Designing an antibody Fv against a bacterial TumE protein

How does an antibody grip a run of strands where acidic, basic and aromatic side chains lie close together? A charge that suits one neighbor may repel the next, and the rings need nonpolar partners of suitable shape. Our target, a bacterial toxin-antitoxin system protein of the TumE family, poses this problem. All structures and binding outcomes here are computed estimates, and none has been measured.

Target sequence: MLILKLLSDADFIVSYEVHDYRQWDRGFYYNIRIVFIDSSMLIAREYIDEPQRDYSFHWQNSDNKLLKRWDNAPHYRELMTFPYHMHMESWVIESMVVSLEDVLTQIEGILKDKKS

Starting Fv: VH: DVQLQESGPSLVKPSQTLSLTCSVTGDSITNNDLSWIRKFPGNRLEYMGYVPFGRHIFYNPSLKSRISITRDTSKNQYYLDLNSVTTEDTATYYCANLDTGYWGQGTLVTVSA VL: DIVLTQSPATLSVTPGNSVSLSCRASQSVDRNLHWYQQKSHESPRLLIKFANQRASGIPSRFSGSGSGTDFTLSINSVETEDFGMYFCQQRYRLQDTFGGGTKLEIK

Folding the sequences together gives this model.
Amino acid sequence: MLILKLLSDADFIVSYEVHDYRQWDRGFYYNIRIVFIDSSMLIAREYIDEPQRDYSFHWQNSDNKLLKRWDNAPHYRELMTFPYHMHMESWVIESMVVSLEDVLTQIEGILKDKKS
Amino acid sequence: DVQLQESGPSLVKPSQTLSLTCSVTGDSITNNDLSWIRKFPGNRLEYMGYVPFGRHIFYNPSLKSRISITRDTSKNQYYLDLNSVTTEDTATYYCANLDTGYWGQGTLVTVSA
Amino acid sequence: DIVLTQSPATLSVTPGNSVSLSCRASQSVDRNLHWYQQKSHESPRLLIKFANQRASGIPSRFSGSGSGTDFTLSINSVETEDFGMYFCQQRYRLQDTFGGGTKLEIK
């Protein structure tokens, strides 16, 4: 599992726990909890069933308070898009470009800035 | 600590719809994965459906034509409907969070005339 | 569909002895195989996840091994509370499947 190698090689990650991992011909699903050196946690979920992709990357501190979330959940799309034209700008960018690696890179930058 | 409890009728007549509720406490269902699983007489377990993080639903293909899983986030509940039941659908029905390994207590549903 | 075949169907053991339970998959499930215990009138309880990882709160006398198609649950020094049904489950594909179970009973 290429994701686990990425997590094992990162010096800002203390540990991770795989809660679910499934793989099939057209895709995969994972649910992984990742603990960082400042004791914060990322709850990473990603679903792919080509061409469909959904994700939820939820970063929280040691008190379980939200720090940042990256997702493309339809809950906000349903509220925001009805009946308005907000569809193309935020939704397309978030659903098309954000990967777990992008999220980990952003978190790494934040954690290393705090140490300096 | 997520807790799960199944509820619904204990007796259903053939050709009717079996309807069950899974009530979840201790966390939001939007943060949890849920499976519906049943145990037949004779100890055979069968996966029925899987909801990985509250918006995608995977059905067992053998049930796909007659199963529906829905949810209500305001009540923190999942619902199972199984249409056109026969006596072969007699089983104990469970909802489960397979990530944590916690299952509900199960509810026995008997299908008979 | 991935068929899981558990053997033996029934295993009689005197408390204090050790046992091994087998689960064989019809095709590779990598390490995505899980073990459950179910006692009479109770819900299943997760013992081992991902072939060899004990779930939280599970005694160290339970251990799992294997990958691919052949998997083993081992119970060292069986205690009286260990009697009941044991099931394996694969979650490698969209369709979860379960083995037929092994009944562990007192000899």

Numbering runs sequentially along each chain, rather than by an antibody scheme. Binder residues are labeled VH or VL, and residues without either label are the target's. Each mutant is made from and compared with the reference, the best design so far.

1. We begin with VL L94N/D96A in CDR-L3, where the leucine rests against target W24 and the aspartate forms a salt bridge with target R22. The mutant ranks far worse, and the starting Fv remains the reference. Its binding position cannot be modeled reliably. Losing a nonpolar contact and a charge pair together is a plausible cause.

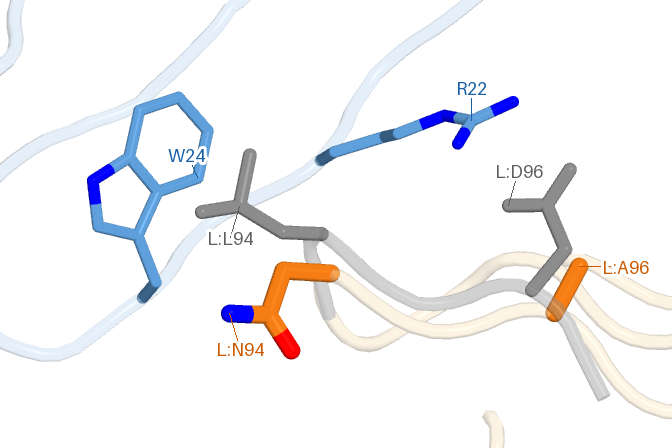
VL L94N/D96A beside target R22 and W24, with old side chains gray, new ones orange and target residues blue. These views use one predicted model apiece and draw its polar contacts as dashes; the text goes by what most predictions agree on, which may be fewer bonds.

2. VL Y92L/D96A pairs the same alanine with replacement of a tyrosine that only grazes target R22 and Q23. This is a poorer predicted binder and is dropped. Again its placement is uncertain. The missing salt bridge is the common suspect, although neither mutant isolates it.

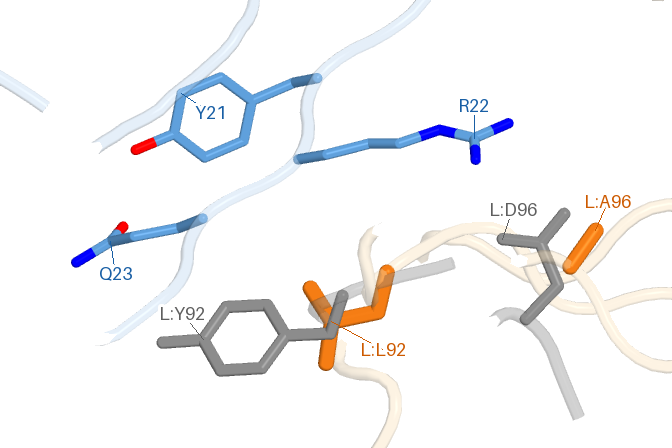
VL Y92L/D96A with target Y21, R22 and Q23.

3. VH F58Y/D99Y changes a CDR-H2 ring touching target Y47 and a CDR-H3 aspartate that contacts H19, hydrogen-bonds to target N31 and sits near acidic D20. The ranking hardly moves, so the reference stays. VH Y58 finds no lasting partner, while VH Y99 lies along target E17 to H19 and hydrogen-bonds to E17. Gains and losses may cancel.

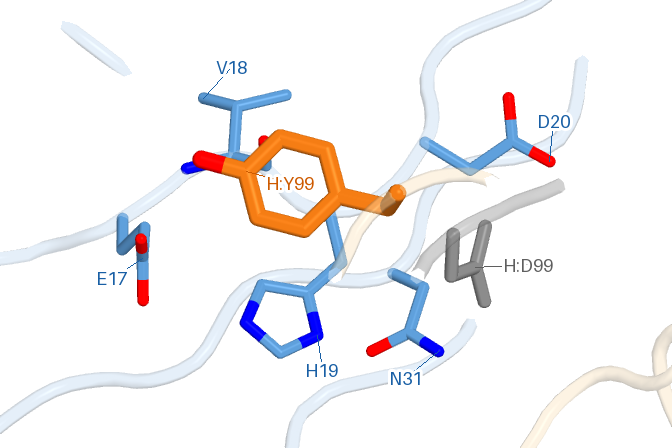
VH D99Y with target E17 to D20 and N31.

4. VH L98D/D99A replaces that same aspartate, along with a neighboring leucine that makes no consistent target contact. The mutant scores above the reference and takes its place. VH A99 still touches target H19 and adds a backbone hydrogen bond to it. A small neutral residue may fit more easily here, but charge relief is an incomplete explanation, because VH D98 also lies near target D20.

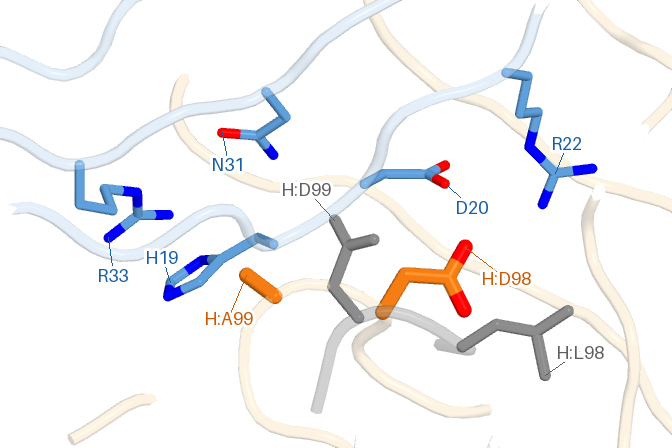
VH L98D/D99A with target H19, D20, R22, N31 and R33.

5. In VH I29V/F53L, the CDR-H1 isoleucine has no regular partner, whereas the CDR-H2 phenylalanine sits among target Y29, R45, Y47 and D54 to S56. The pair is predicted to be helpful and is carried forward. VH L53 keeps those contacts except Y47, and VH R55 gains a hydrogen bond to target N72. The smaller side chain may let the loop settle more comfortably.

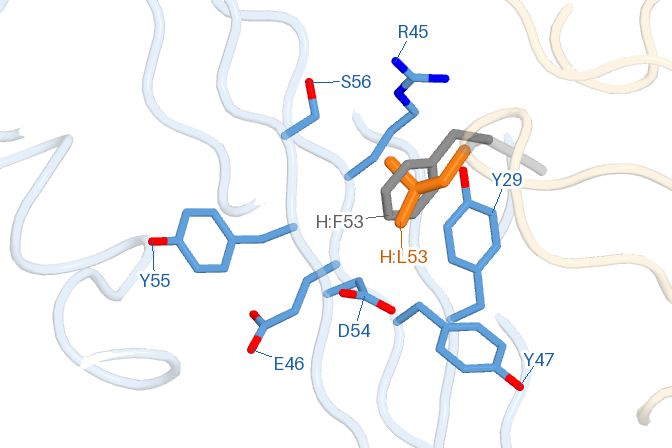
VH F53L among target Y29, R45 to Y47 and D54 to S56.

6. VH L53W with VL R93D enlarges that leucine and reverses the charge of a CDR-L3 residue whose backbone hydrogen-bonds to target R22. The mutant ranks worse and is set aside. The backbone bond survives and the tryptophan reaches target Y47, but VH H56 leaves target Q52. Either bulk or charge could be responsible: added contact need not mean better fit.

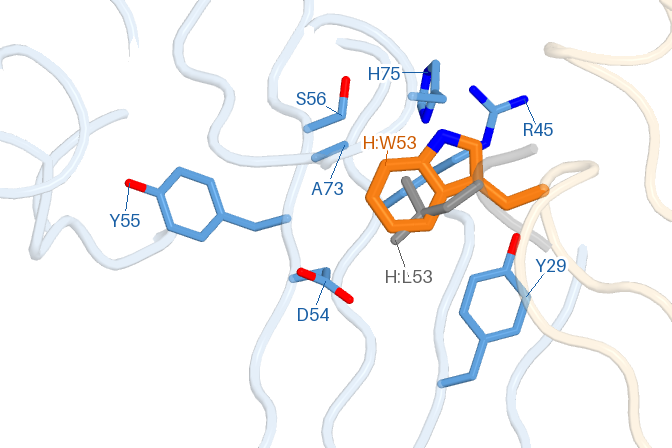
VH L53W among target Y29, R45 and D54 to S56.

7. VL R91K/Y92A/L94V alters an arginine near like-charged target R22, a tyrosine without a steady partner and the leucine against W24. It scores below the reference, which stands. The lysine remains near R22, the valine still meets W24, and new backbone hydrogen bonds appear. Apart from VH H56 leaving target Q52, the contacts offer little explanation.

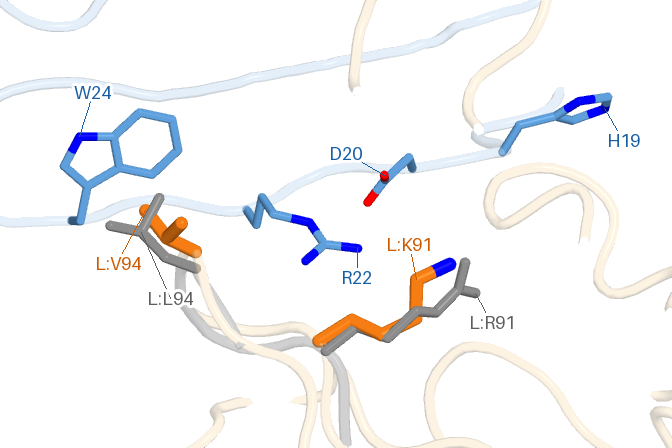
VL R91K/L94V with target H19, D20, R22 and W24.

8. Next comes VH D33E/H56Y with VL D96E. VH D33, in CDR-H1, hydrogen-bonds to target Y29 and N31 and pairs with R45. VH H56 touches target Y47, Q52 and D54, and VL D96 pairs with R22. The result is a far poorer predicted binder and is discarded. Most contacts persist, but VH E33 lacks the R45 salt bridge, suggesting that an acid's reach matters as well as its charge.

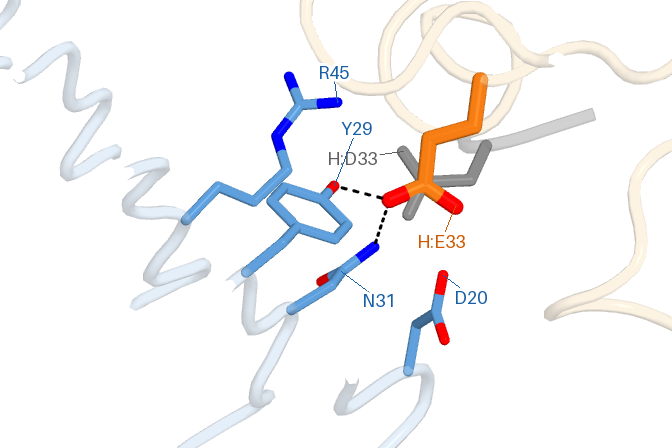
VH D33E with target D20, Y29, N31 and R45.

9. VH L53Y with VL L94F puts rings in place of two leucines, one among target Y29, R45 and D54 to S56, the other against W24. The combination is predicted to be very harmful and is not kept. The tyrosine hydrogen-bonds to target S56 and R69 but abandons Y29, D54 and Y55, while the phenylalanine spreads onto R22, Y29 and Y47. Larger rings may disturb the fit at either site.

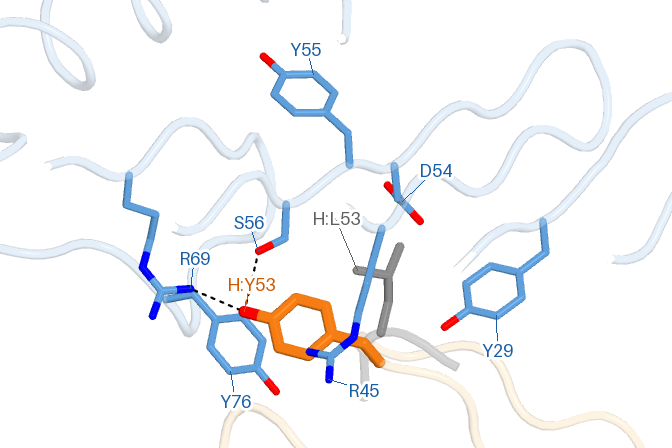
VH L53Y with target Y29, R45, D54 to S56 and R69.

10. VH A99G with VL K49R/D96Q changes the alanine against target H19, a framework lysine paired with E17 and the aspartate paired with R22. This mutant ranks worse, leaving the reference unchanged. The glycine makes a backbone hydrogen bond to H19, but the new VL side chains only skim the target. Losing both salt bridges is the likely cost.

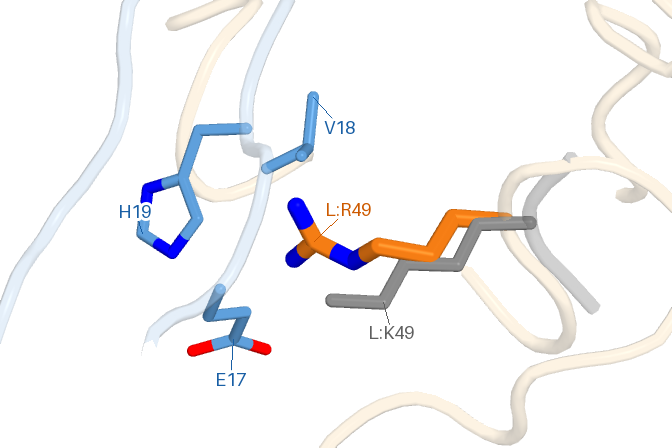
VL K49R beside target E17, V18 and H19.

11. VH D33I with VL L94F replaces the aspartate bonded to target Y29, N31 and R45, and the leucine against W24. It scores far below the reference and is dropped. The phenylalanine touches target R22, W24 and Y29, while the isoleucine scarcely reaches Y29 and N31. A hydrocarbon cannot sustain the aspartate's polar network, though the added ring may share the blame.

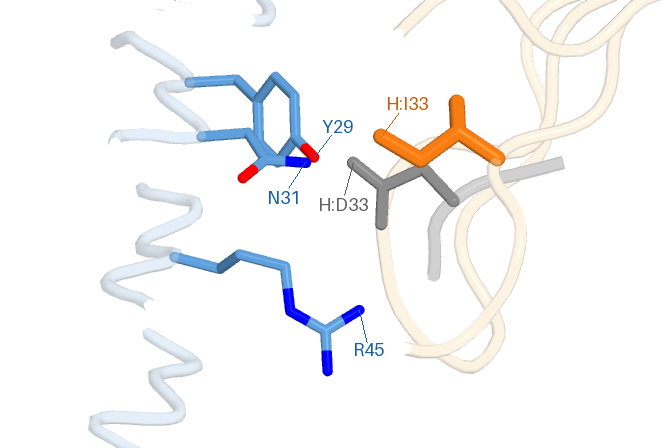
VH D33I with target Y29, N31 and R45.

12. Consider VH N31D/N32L/P52I. VH N31 touches target I43 and H58 and bonds through its backbone to R33, VH N32 brushes R33 and R45, and VH P52 rests on Y29. The mutant is a better predicted binder and becomes the reference. VH D31 forms salt bridges with target R45 and R69, VH I52 spans Y29 and Y47, and VH L32 stays peripheral. VH S28 also gains hydrogen bonds to target H58, Q60 and the N64 backbone. Charge pairing and fuller coverage of the rings probably both contribute.

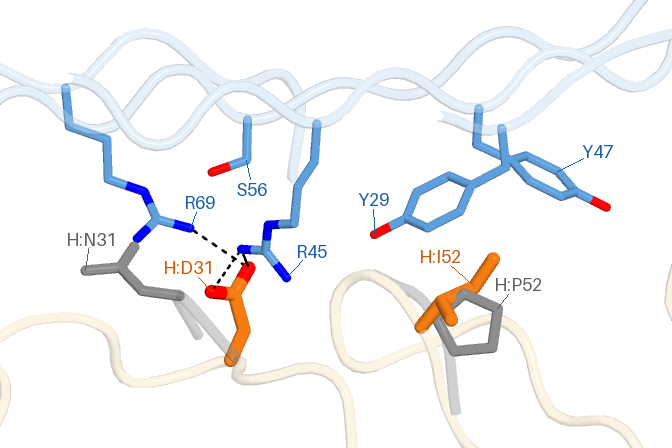
VH N31D/P52I with target Y29, R45, Y47 and R69, the old binder overlaid on the new pose.

13. VH R55F with VL L94V/D96P replaces a CDR-H2 arginine bonded to target D54 and N72, plus the partners of W24 and R22. These replacements are predicted to be harmful and are not retained. The Fv shifts, bringing VH F55 against target L79 and M80 and VL V94 against W24 and F82. The new contacts apparently cannot repay the lost salt bridges and VH S28 hydrogen bonds.

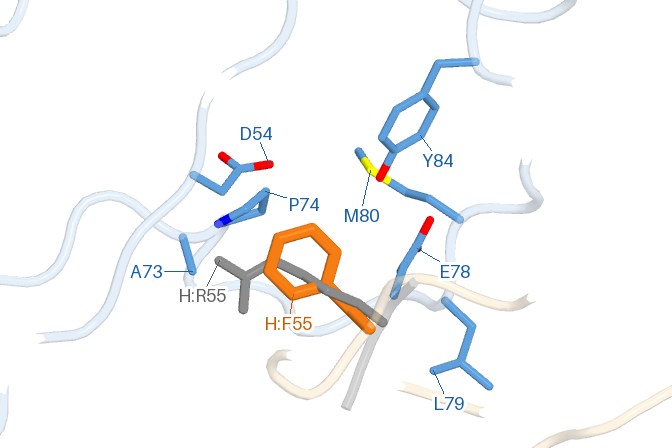
VH R55F with target D54, A73, L79 and M80, the old binder overlaid on the new pose.

14. VH I52L with VL K49R changes the isoleucine across target Y29 and Y47 and the lysine paired with E17. The pair is predicted to be harmless, ranking about level, and the reference stays. The leucine covers the same rings, and the arginine pairs with E17 and reaches H19, although VH S28 loses some bonds. Unlike in mutant 10, arginine preserves the salt bridge, so its behavior seems to depend on the surrounding residues.

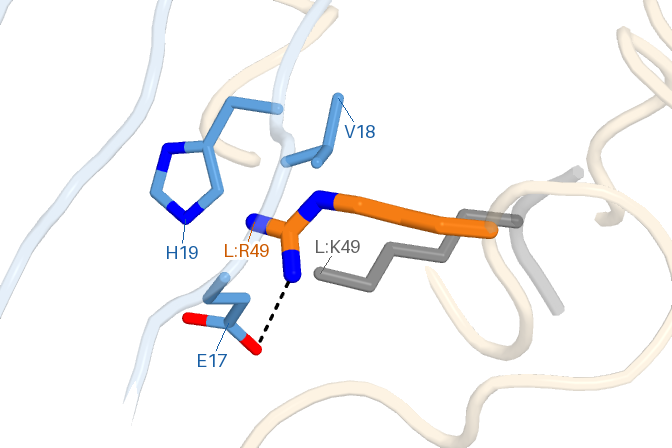
VL K49R with target E17, V18 and H19.

15. VH L53F with VL L94N replaces the leucine among target Y29, R45, D54 and Y55 and the leucine against W24. The mutant ranks far worse and is discarded. The phenylalanine makes broader contact and the asparagine still meets W24, but VH S28 loses its hydrogen bonds. The ring may displace nearby loops, and an amide is probably a poorer partner for tryptophan than leucine is.

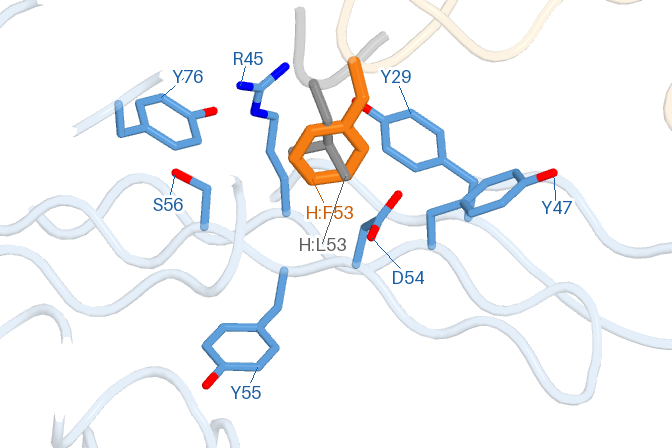
VH L53F among target Y29, R45, Y47 and D54 to S56.

The best design overall is mutant 12, which carries VH I29V/N31D/N32L/P52I/F53L/L98D/D99A and an unchanged VL. It ranks far better than the starting Fv, and its interface is predicted with confidence.

Final Fv: VH: DVQLQESGPSLVKPSQTLSLTCSVTGDSVTDLDLSWIRKFPGNRLEYMGYVILGRHIFYNPSLKSRISITRDTSKNQYYLDLNSVTTEDTATYYCANDATGYWGQGTLVTVSA VL: DIVLTQSPATLSVTPGNSVSLSCRASQSVDRNLHWYQQKSHESPRLLIKFANQRASGIPSRFSGSGSGTDFTLSINSVETEDFGMYFCQQRYRLQDTFGGGTKLEIK

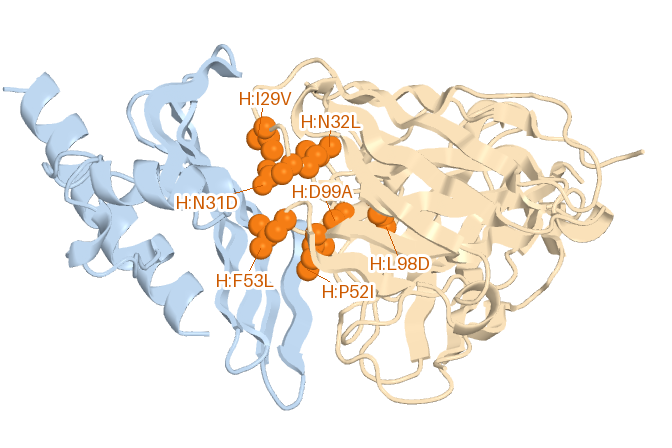
The final complex, with the target pale blue, the binder pale orange and side chains that differ from the start as orange spheres.

What does this target want from a binder? Every mutant combines replacements, so preferences at single positions are inferences. The predictions favor short acids facing the target's arginines: VH D31 and VH D33 at R45, with the former also reaching R69, and VL D96 at R22. Basic side chains answer the target's acids, with VH R55 at D54 and lysine, or in some settings arginine, at VL 49 facing E17.

Against the target's rings, the predictions favor aliphatic side chains: isoleucine or leucine at VH 52 across Y29 and Y47, leucine at VH 53 by Y29 and Y55, leucine at VL 94 on W24, and a small alanine at VH 99 beside H19. They disfavor designs that put aromatic bulk at VH 53, replace the leucine at VL 94, or remove or lengthen the aspartates at VH 33 and VL 96.